Nanobody variants against a DUF5619 domain-containing protein

Target, a DUF5619 domain-containing protein from Pseudomonadota: MKIHRIASTGTAPDFDAALKRASAVADGQLGENMLLSWYDRERDLESPAHASECHVGCPTRGYWDYALNRGGALAVDFDDGRFVFCFRPLGDFAPPQ

Starting nanobody, numbered sequentially along the chain: EVQLVESGGGLVQPGGSLTLSCAASGFTVSDYNMAWYRQAPGKKRELVAGIMLLDIKSYADSVKGRFTISRDNAKNSVYLQMNSLRAEDTAVYYCAADYWDPRRGTFEEYWGQGTLVTVSS

Structure prediction before any mutation:
């Protein structure tokens, strides 16, 4: 995934403000897009909630690997991993037959 | 067993409204990415709306301001409120879930059978 890094220059954004800004970056870089996953370090929360692909000694967190396996193209990273949002360009899923 | 059952499709006039429902079993909808897709005849299936943890929502540009995704955790269900319907919204609508199996390190995609929405005079 390409990483777009944002450093706070004043009051650091909260999660909602960061998401809004990350969405604007994704709109500019990808056009139509979908948020795949995110991480909030302060709350120690990630989405999807069960995205961990590894339970012990893992080099990457579940939200990152989830996005990679789903065609993630862009990660917007606030303040060195304080908030991370992973996006893909809009694409189709084939229906199960 | 994981199942998704869509309902609420039908025939509606342009400018009308419909609510689609997706009842899930075998998993908790609030823990997973849930989405609505649609496929019109002769076209590729496209994302319509998605909902994530903390009710974070996303929409295709073609439906923004007209469609709203939501969920009811007590009923383990996801909804798509469709307002100001247009002829181009005619499609089969599918509910989808992205179930994660941590033991295999793979994702399992689950789809309903679809519900037909026809927008016509």
């Amino acid at each position: 995934m390409k990483i777009h890094r944002i450093a706070s220059t004043g009051t650091a954004p909260d999660f909602d403000a960061a998401l809004k800004r990350a969405s604007a970056v994704a709109d500019g870089q990808l056009g139509e897009n979908m948020l795949l996953s995110w991480y909030d370090r302060e709350r120690d929360l990630e989405s999807p909630a069960h995205a961990s692909e590894c339970h012990v000694g893992c080099p990457t967190r579940g939200y990152w690997d989830y996005a990679l396996n789903r065609g993630g193209a862009l990660a917007v990273d606030f303040d060195d991993g304080r908030f991370v949002f992973c996006f893909r360009p809009l694409g189709d899923f084939a229906p199960p037959q | 067993e994981v199942q998704l059952v869509e309902s609420g499709g039908g025939l509606v006039q342009p400018g009308g409204s419909l609510t689609l429902s997706c009842a899930a079993s075998g998993f908790t909808v609030s823990d997973y990415n849930m989405a609505w897709y649609r496929q019109a005849p002769g076209k590729k299936r496209e994302l319509v709306a998605g909902i994530m943890l903390l009710d974070i929502k996303s929409y295709a540009d073609s439906v923004k301001g007209r469609f709203t995704i939501s969920r009811d955790n007590a009923k383990n269900s996801v909804y798509l409120q469709m307002n100001s319907l247009r002829a181009e919204d005619t499609a089969v609508y599918y509910c989808a879930a992205d179930y994660w199996d941590p033991r295999r390190g793979t994702f399992e995609e689950y789809w309903g059978q679809g519900t037909l929405v026809t927008v016509s005079s």

All structures and binding effects were computed rather than measured.

The first design put L53->N in CDR2 and W100->N in CDR3. The starting nanobody had no reliable pose, so neither old residue had assignable contacts. The pair was predicted to impair binding. The variant could not be placed reliably either, leaving the decline unexplained.

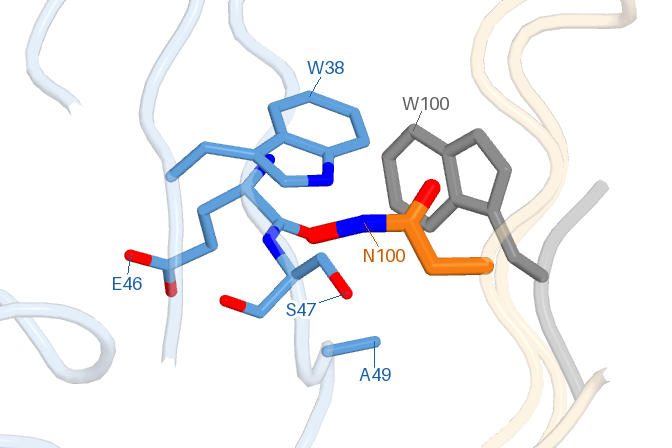
W100->N near target W38, E46, S47 and A49, with the old binder laid onto the new pose (old side chain gray, new orange, target residues blue). Each close-up shows one of several predicted models, with close polar atoms joined by dashes; the description keeps to bonds found in a majority of the models.

The next design, also built on the start, combined N33->E in CDR1 with M52->I and I56->V in CDR2, again with no known contacts beforehand. These substitutions were predicted to impair binding. The pose stayed uncertain, and the start remained the current lead.

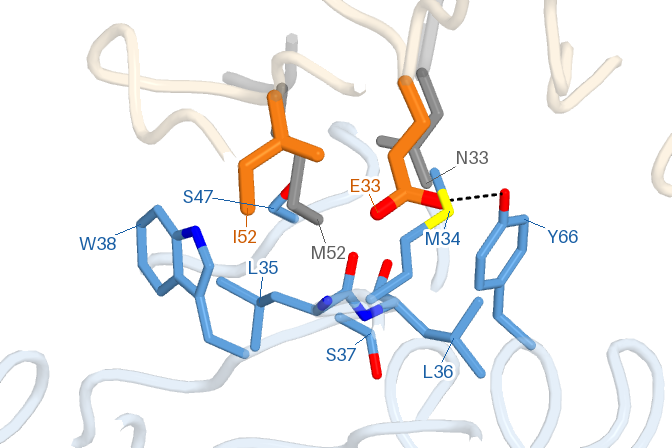
N33->E and M52->I with target M34 to W38, S47 and Y66.

S58->N in CDR2 was then paired with W100->Q, both at positions without established partners. The pair was predicted to improve binding and became the current lead. A credible pose emerged: N58 lay against target M34 and L35 and hydrogen-bonded to the latter's backbone, while Q100 bonded to the backbone of target S52. Either amide may have helped anchor the binder.

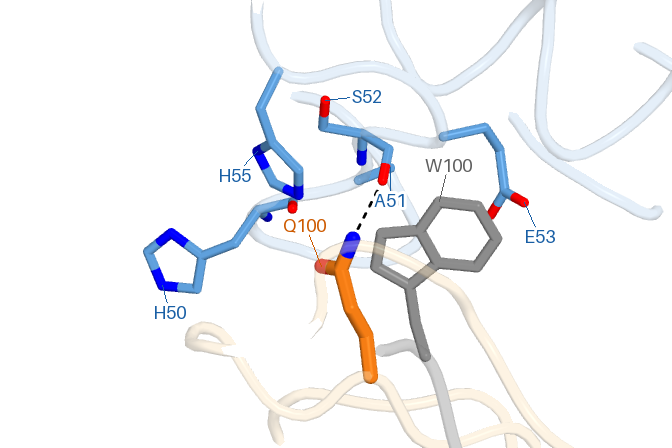
W100->Q beside target H50, A51, S52, E53 and H55.

Q100->Y, R103->S and E108->I came together in CDR3. Q100 had bonded to target S52, R103 had no stable partner, and E108 had grazed target R70. The set was predicted to improve binding greatly and was carried forward. Y100 rested against target H50, E53 and C54 and bonded to the E53 backbone, while S103 and I108 made no lasting contact. Binder Y32 and F107 gained contact with target H50, though backbone bonds from binder L53 and F107 to target S47 and R70, respectively, disappeared. Tyrosine's combination of ring and hydroxyl plausibly helped, but its effect was not isolated.

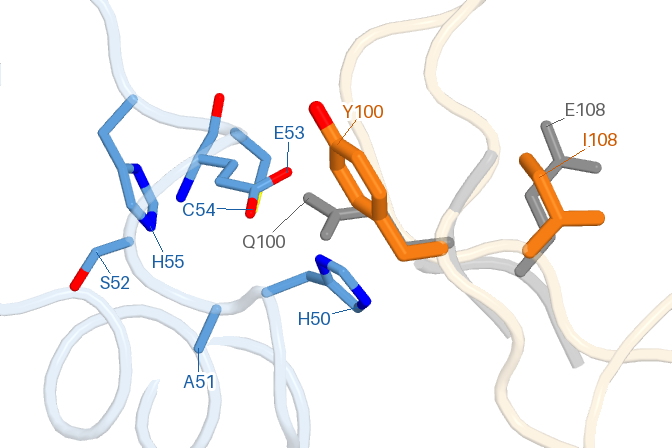
Q100->Y and E108->I with target H50 to H55.

D98->I and F107->Y followed. D98 had formed a hydrogen bond with target Y66 and a salt bridge with R70, and F107 had nestled among target P48, H50, A51, C54 and Y66. The design was predicted to impair binding severely. No reliable pose remained, perhaps because isoleucine could not replace the carboxylate or the added hydroxyl fitted poorly.

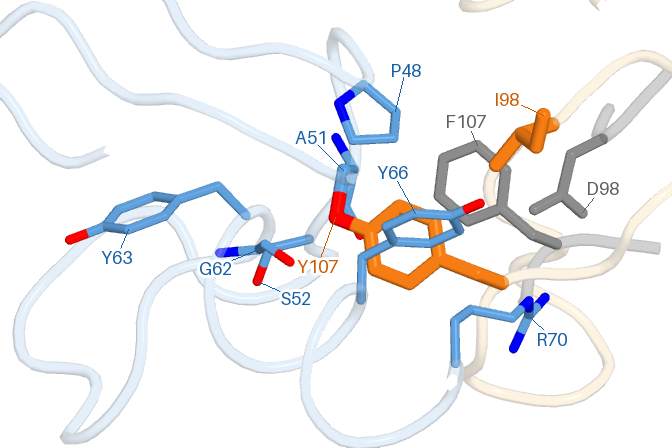
F107->Y and D98->I among target P48, A51, Y66 and R70.

Y99->G was combined with S103->R, a return to the starting arginine. Neither outgoing residue had touched the target consistently. Predicted to improve binding greatly, this design became the current lead. G99 only brushed target P48, but binder N33 gained contact with that proline and a hydrogen bond to target S47. Binder L53 lost its packing with target S47, as did F107 with target P48 and H50. Removing the bulky ring may have let the loops settle differently, though the arginine could also have contributed.

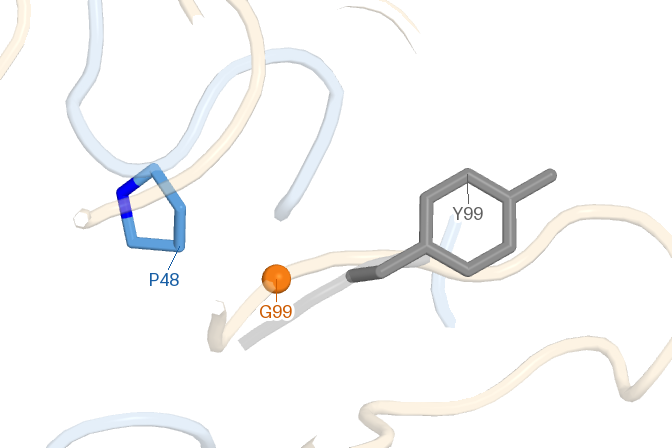
Y99->G beside target P48.

G99->Y and R104->G replaced residues in light contact with target P48 and V56, respectively. Together they were predicted to impair binding sharply. The pose shifted, binder M52 met target L36, and neither new residue held a contact. This again suggested that tyrosine suited position 99 poorly, without ruling out a cost from losing R104.

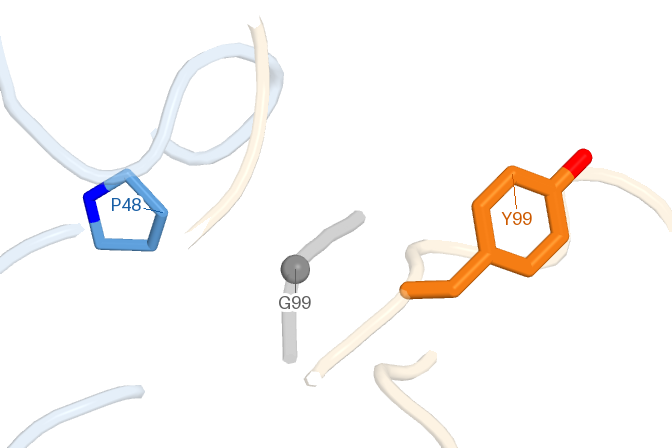
G99->Y beside target P48.

Next came L53->I and Y100->K. L53 had leaned on target W38, and Y100 had engaged target H50, E53 and C54. The substitutions were predicted to impair binding strongly. I53 reached target W38, S47 and A49, while K100 touched target A51 and formed a salt bridge with E53. The charge pair may not have made up for tyrosine's packing and backbone bond, or the branched isoleucine may have strained CDR2.

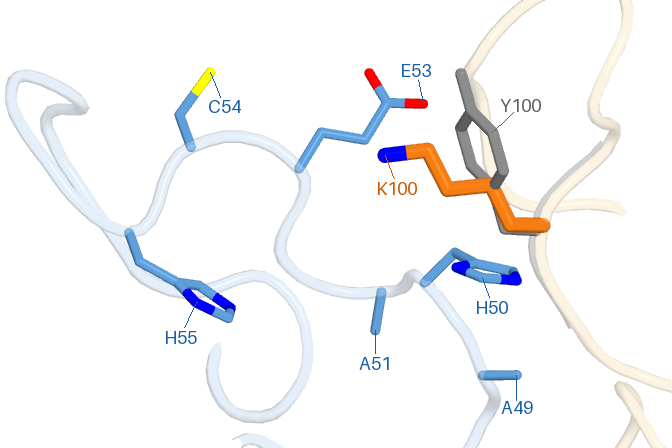
Y100->K with target H50, A51, E53 and C54.

I56->R, D98->K and G105->K altered three sites. I56 had sat against target F15, L19 and W38, D98 had held target Y66 and R70, and G105 had made backbone-to-backbone bonds with target H55 and V56. The trio was predicted to impair binding severely, and no dependable pose was found. Likely causes included a charge in a hydrophobic patch, repulsion from target R70 and loss of glycine's flexibility.

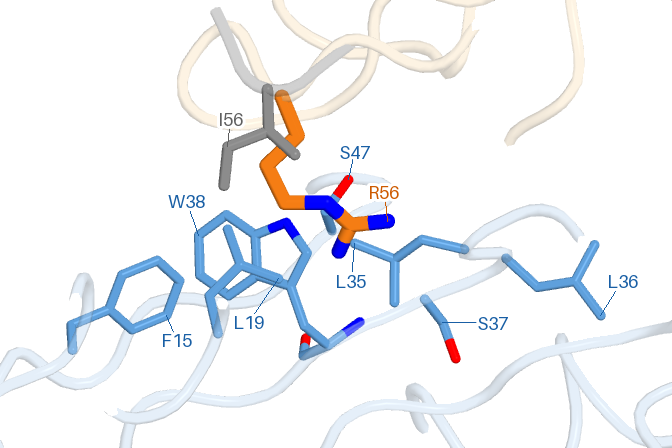
I56->R near target F15, L19 and W38, with the variant laid onto the earlier design's pose.

Another design carried N33->H and N58->W. Binder N33 had hydrogen-bonded to target S47, Y66 and the L36 backbone and touched P48; N58 had engaged target M34 and L35. The pair was predicted to impair binding greatly. H33 kept its predecessor's partners, but W58 traded target L35 for L90 and the backbone of the target's own N33. Despite gains at target H50 and F15, binder M52 lost target S37 and W38, and binder L47 lost target L90. The larger side chains may have disturbed the fit along the target's strands.

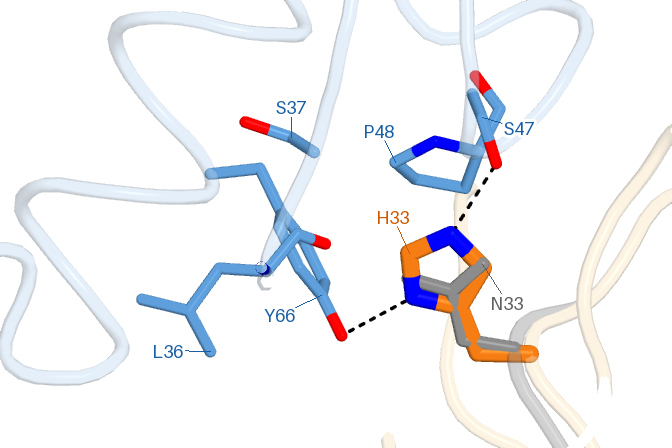
N33->H among target L36, S37, S47, P48 and Y66.

N58->F in CDR2 was joined by R104->L and F107->V in CDR3. N58 had lain on target M34 and L35 and bonded to the L35 backbone, R104 had brushed target V56, and F107 had fitted among target A51, C54, C58, D65 and Y66. This combination was predicted to impair binding markedly. The binder could no longer be placed with confidence. Valine may have been too small to fill the ring's space, and phenylalanine at 58 offered no side-chain hydrogen bond, but the effects could not be separated.

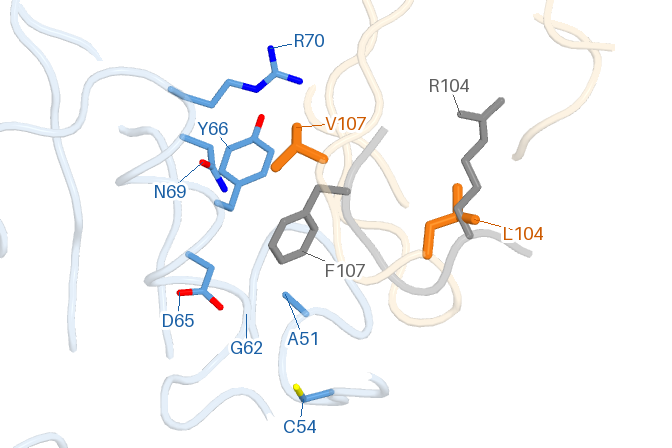
F107->V and R104->L with target A51, C54, D65 and Y66.

N33->R was tried with E109->Y. N33 had linked target L36, S47 and Y66, whereas E109 in CDR3 had only skimmed target R70. This design was predicted to impair binding heavily. In a shifted pose, R33 lay on target L90, Y109 grazed target F93 and binder W111 met target P95, while binder L47, M52 and N58 lost their packing with target L90, S37 and M34, respectively. Arginine was probably too long for asparagine's hydrogen-bond network, though the tyrosine may have shared the cost.

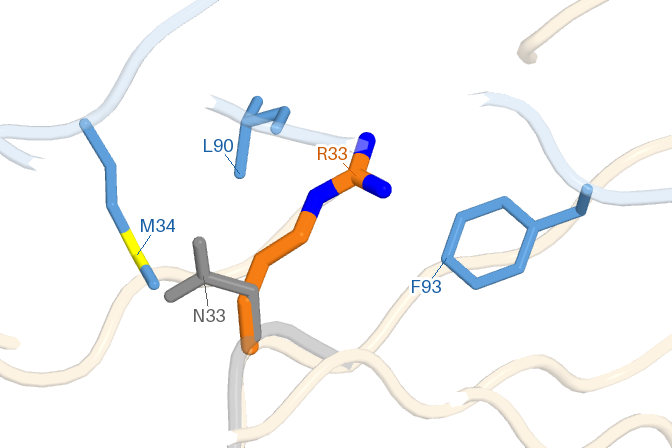
N33->R near target M34, L90 and F93, with the old binder laid onto the new pose.

L54->K in CDR2 came with F107->L. L54 had rested on target W38 and L45, and F107 had occupied its site between target C54 and Y66. The two substitutions were predicted to impair binding sharply. The binder moved, leaving K54 against target F15 and W38 and near the like-charged R43, and L107 against target Y66, N69 and R70. Binder Y100 exchanged target H50 for G62 and D65, while binder L47 and N58 lost packing with target L90 and L35, respectively. Charge repulsion and loss of the aromatic ring were both plausible causes.

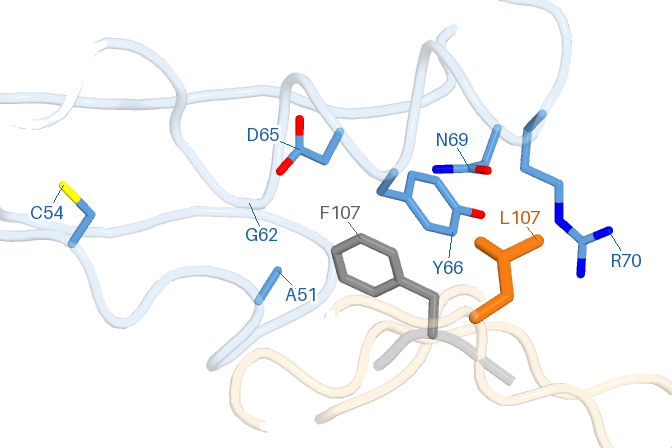
F107->L among target A51, C54, Y66, N69 and R70.

In another design, N58->I accompanied Y100->N. Each old residue had combined packing with a hydrogen bond to the target's backbone, N58 at L35 and Y100 at E53. Replacing them was predicted to impair binding severely. No trustworthy pose remained. Isoleucine lacks a polar group and asparagine lacks tyrosine's reach and surface, so either anchor may have given way.

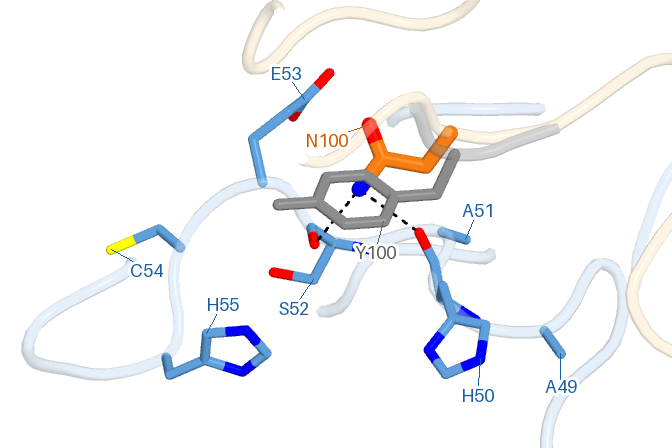
Y100->N beside target A49 to H55.

G105->A, F107->Y and E109->D all fell in CDR3. G105 had paired with the backbone of target H55 and V56, F107 had contacted target A51, C54, C58, D65 and Y66, and E109 had just reached target R70. Together they were predicted to impair binding strongly. A105 held no stable contact, and Y107 kept target D65 and Y66 and bonded to the G62 backbone but left A51 and the cysteines. D109 still grazed target R70, the binder's I108 backbone bonded to that arginine, and binder Y100 gained target A51. An added methyl or hydroxyl may have been enough to pull CDR3 off the target loop around H55.

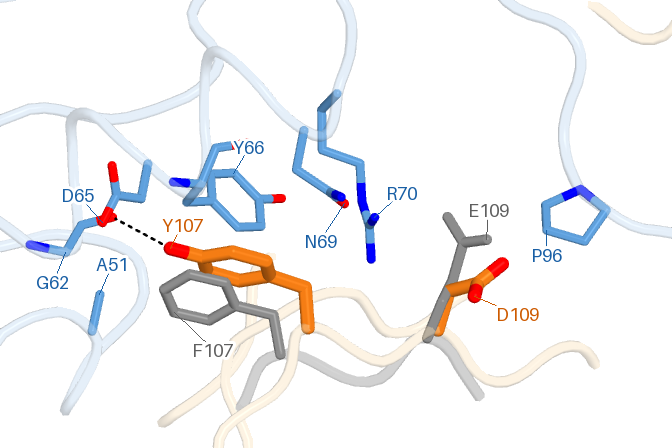
F107->Y and E109->D with target A51, G62, D65, Y66 and R70.

L53->H was combined with T106->D in CDR3. L53 had touched target W38, and T106 had lain against target V56 and bonded to its backbone. The design was predicted to impair binding greatly. H53 kept target W38 and added S47 and a bond to the E46 backbone, and binder D31 and M52 gained target H50 and L36, respectively. D106, however, had no lasting partner. Losing the hold on target V56 may have outweighed these gains, although a cost from the more polar histidine could not be excluded.

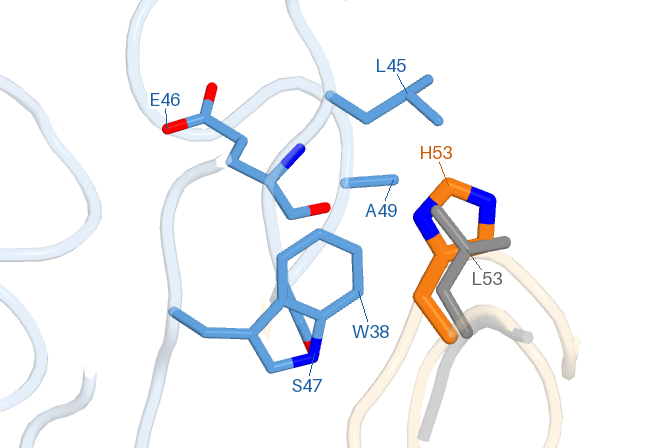
L53->H beside target W38, L45, E46, S47 and A49.

The best design overall was the one produced by Y99->G and S103->R. It differed from the start by S58->N, Y99->G, W100->Y and E108->I, which together were predicted to improve binding greatly and gave a confidently modelled interface.

Its sequence: EVQLVESGGGLVQPGGSLTLSCAASGFTVSDYNMAWYRQAPGKKRELVAGIMLLDIKNYADSVKGRFTISRDNAKNSVYLQMNSLRAEDTAVYYCAADGYDPRRGTFIEYWGQGTLVTVSS

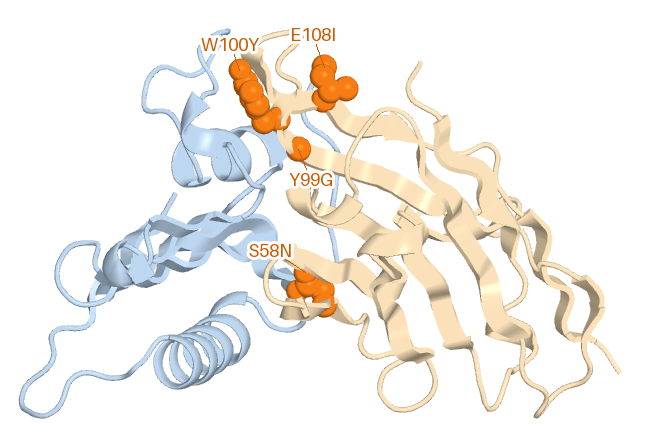
The whole final complex, with the target pale blue, the binder pale orange and the side chains that differ from the start as orange spheres.

The predictions favored a hydrophobic CDR2, with binder M52, L53, L54 and I56 gathered around target W38 and I56 also reaching F15 and L19. Beside this patch they favored compact amides: binder N33 to bridge target L36, S47 and Y66, and binder N58 to bond to the target's L35 backbone. Framework L47 added packing against target M34 and L90.

In CDR3, the preferred pattern was an aspartate at 98 facing target Y66 and R70, a tyrosine at 100 against target H50, E53 and C54, and a phenylalanine at 107 between target C54 and Y66. Glycine was favored at 99, probably because it left room near target P48, and binder G105 and T106 held the backbone of the target loop at H55 and V56.

Because substitutions came in groups, the verdict on any single one remained an inference. With that limit, the predictions disfavored designs with positive charges at binder positions 54, 56 or 98, larger side chains at 33, 99 or 105, hydrophobic residues at 58, or replacements for Y100, T106 or F107. New contacts, even a salt bridge, did not raise predicted binding in designs that gave up these anchors.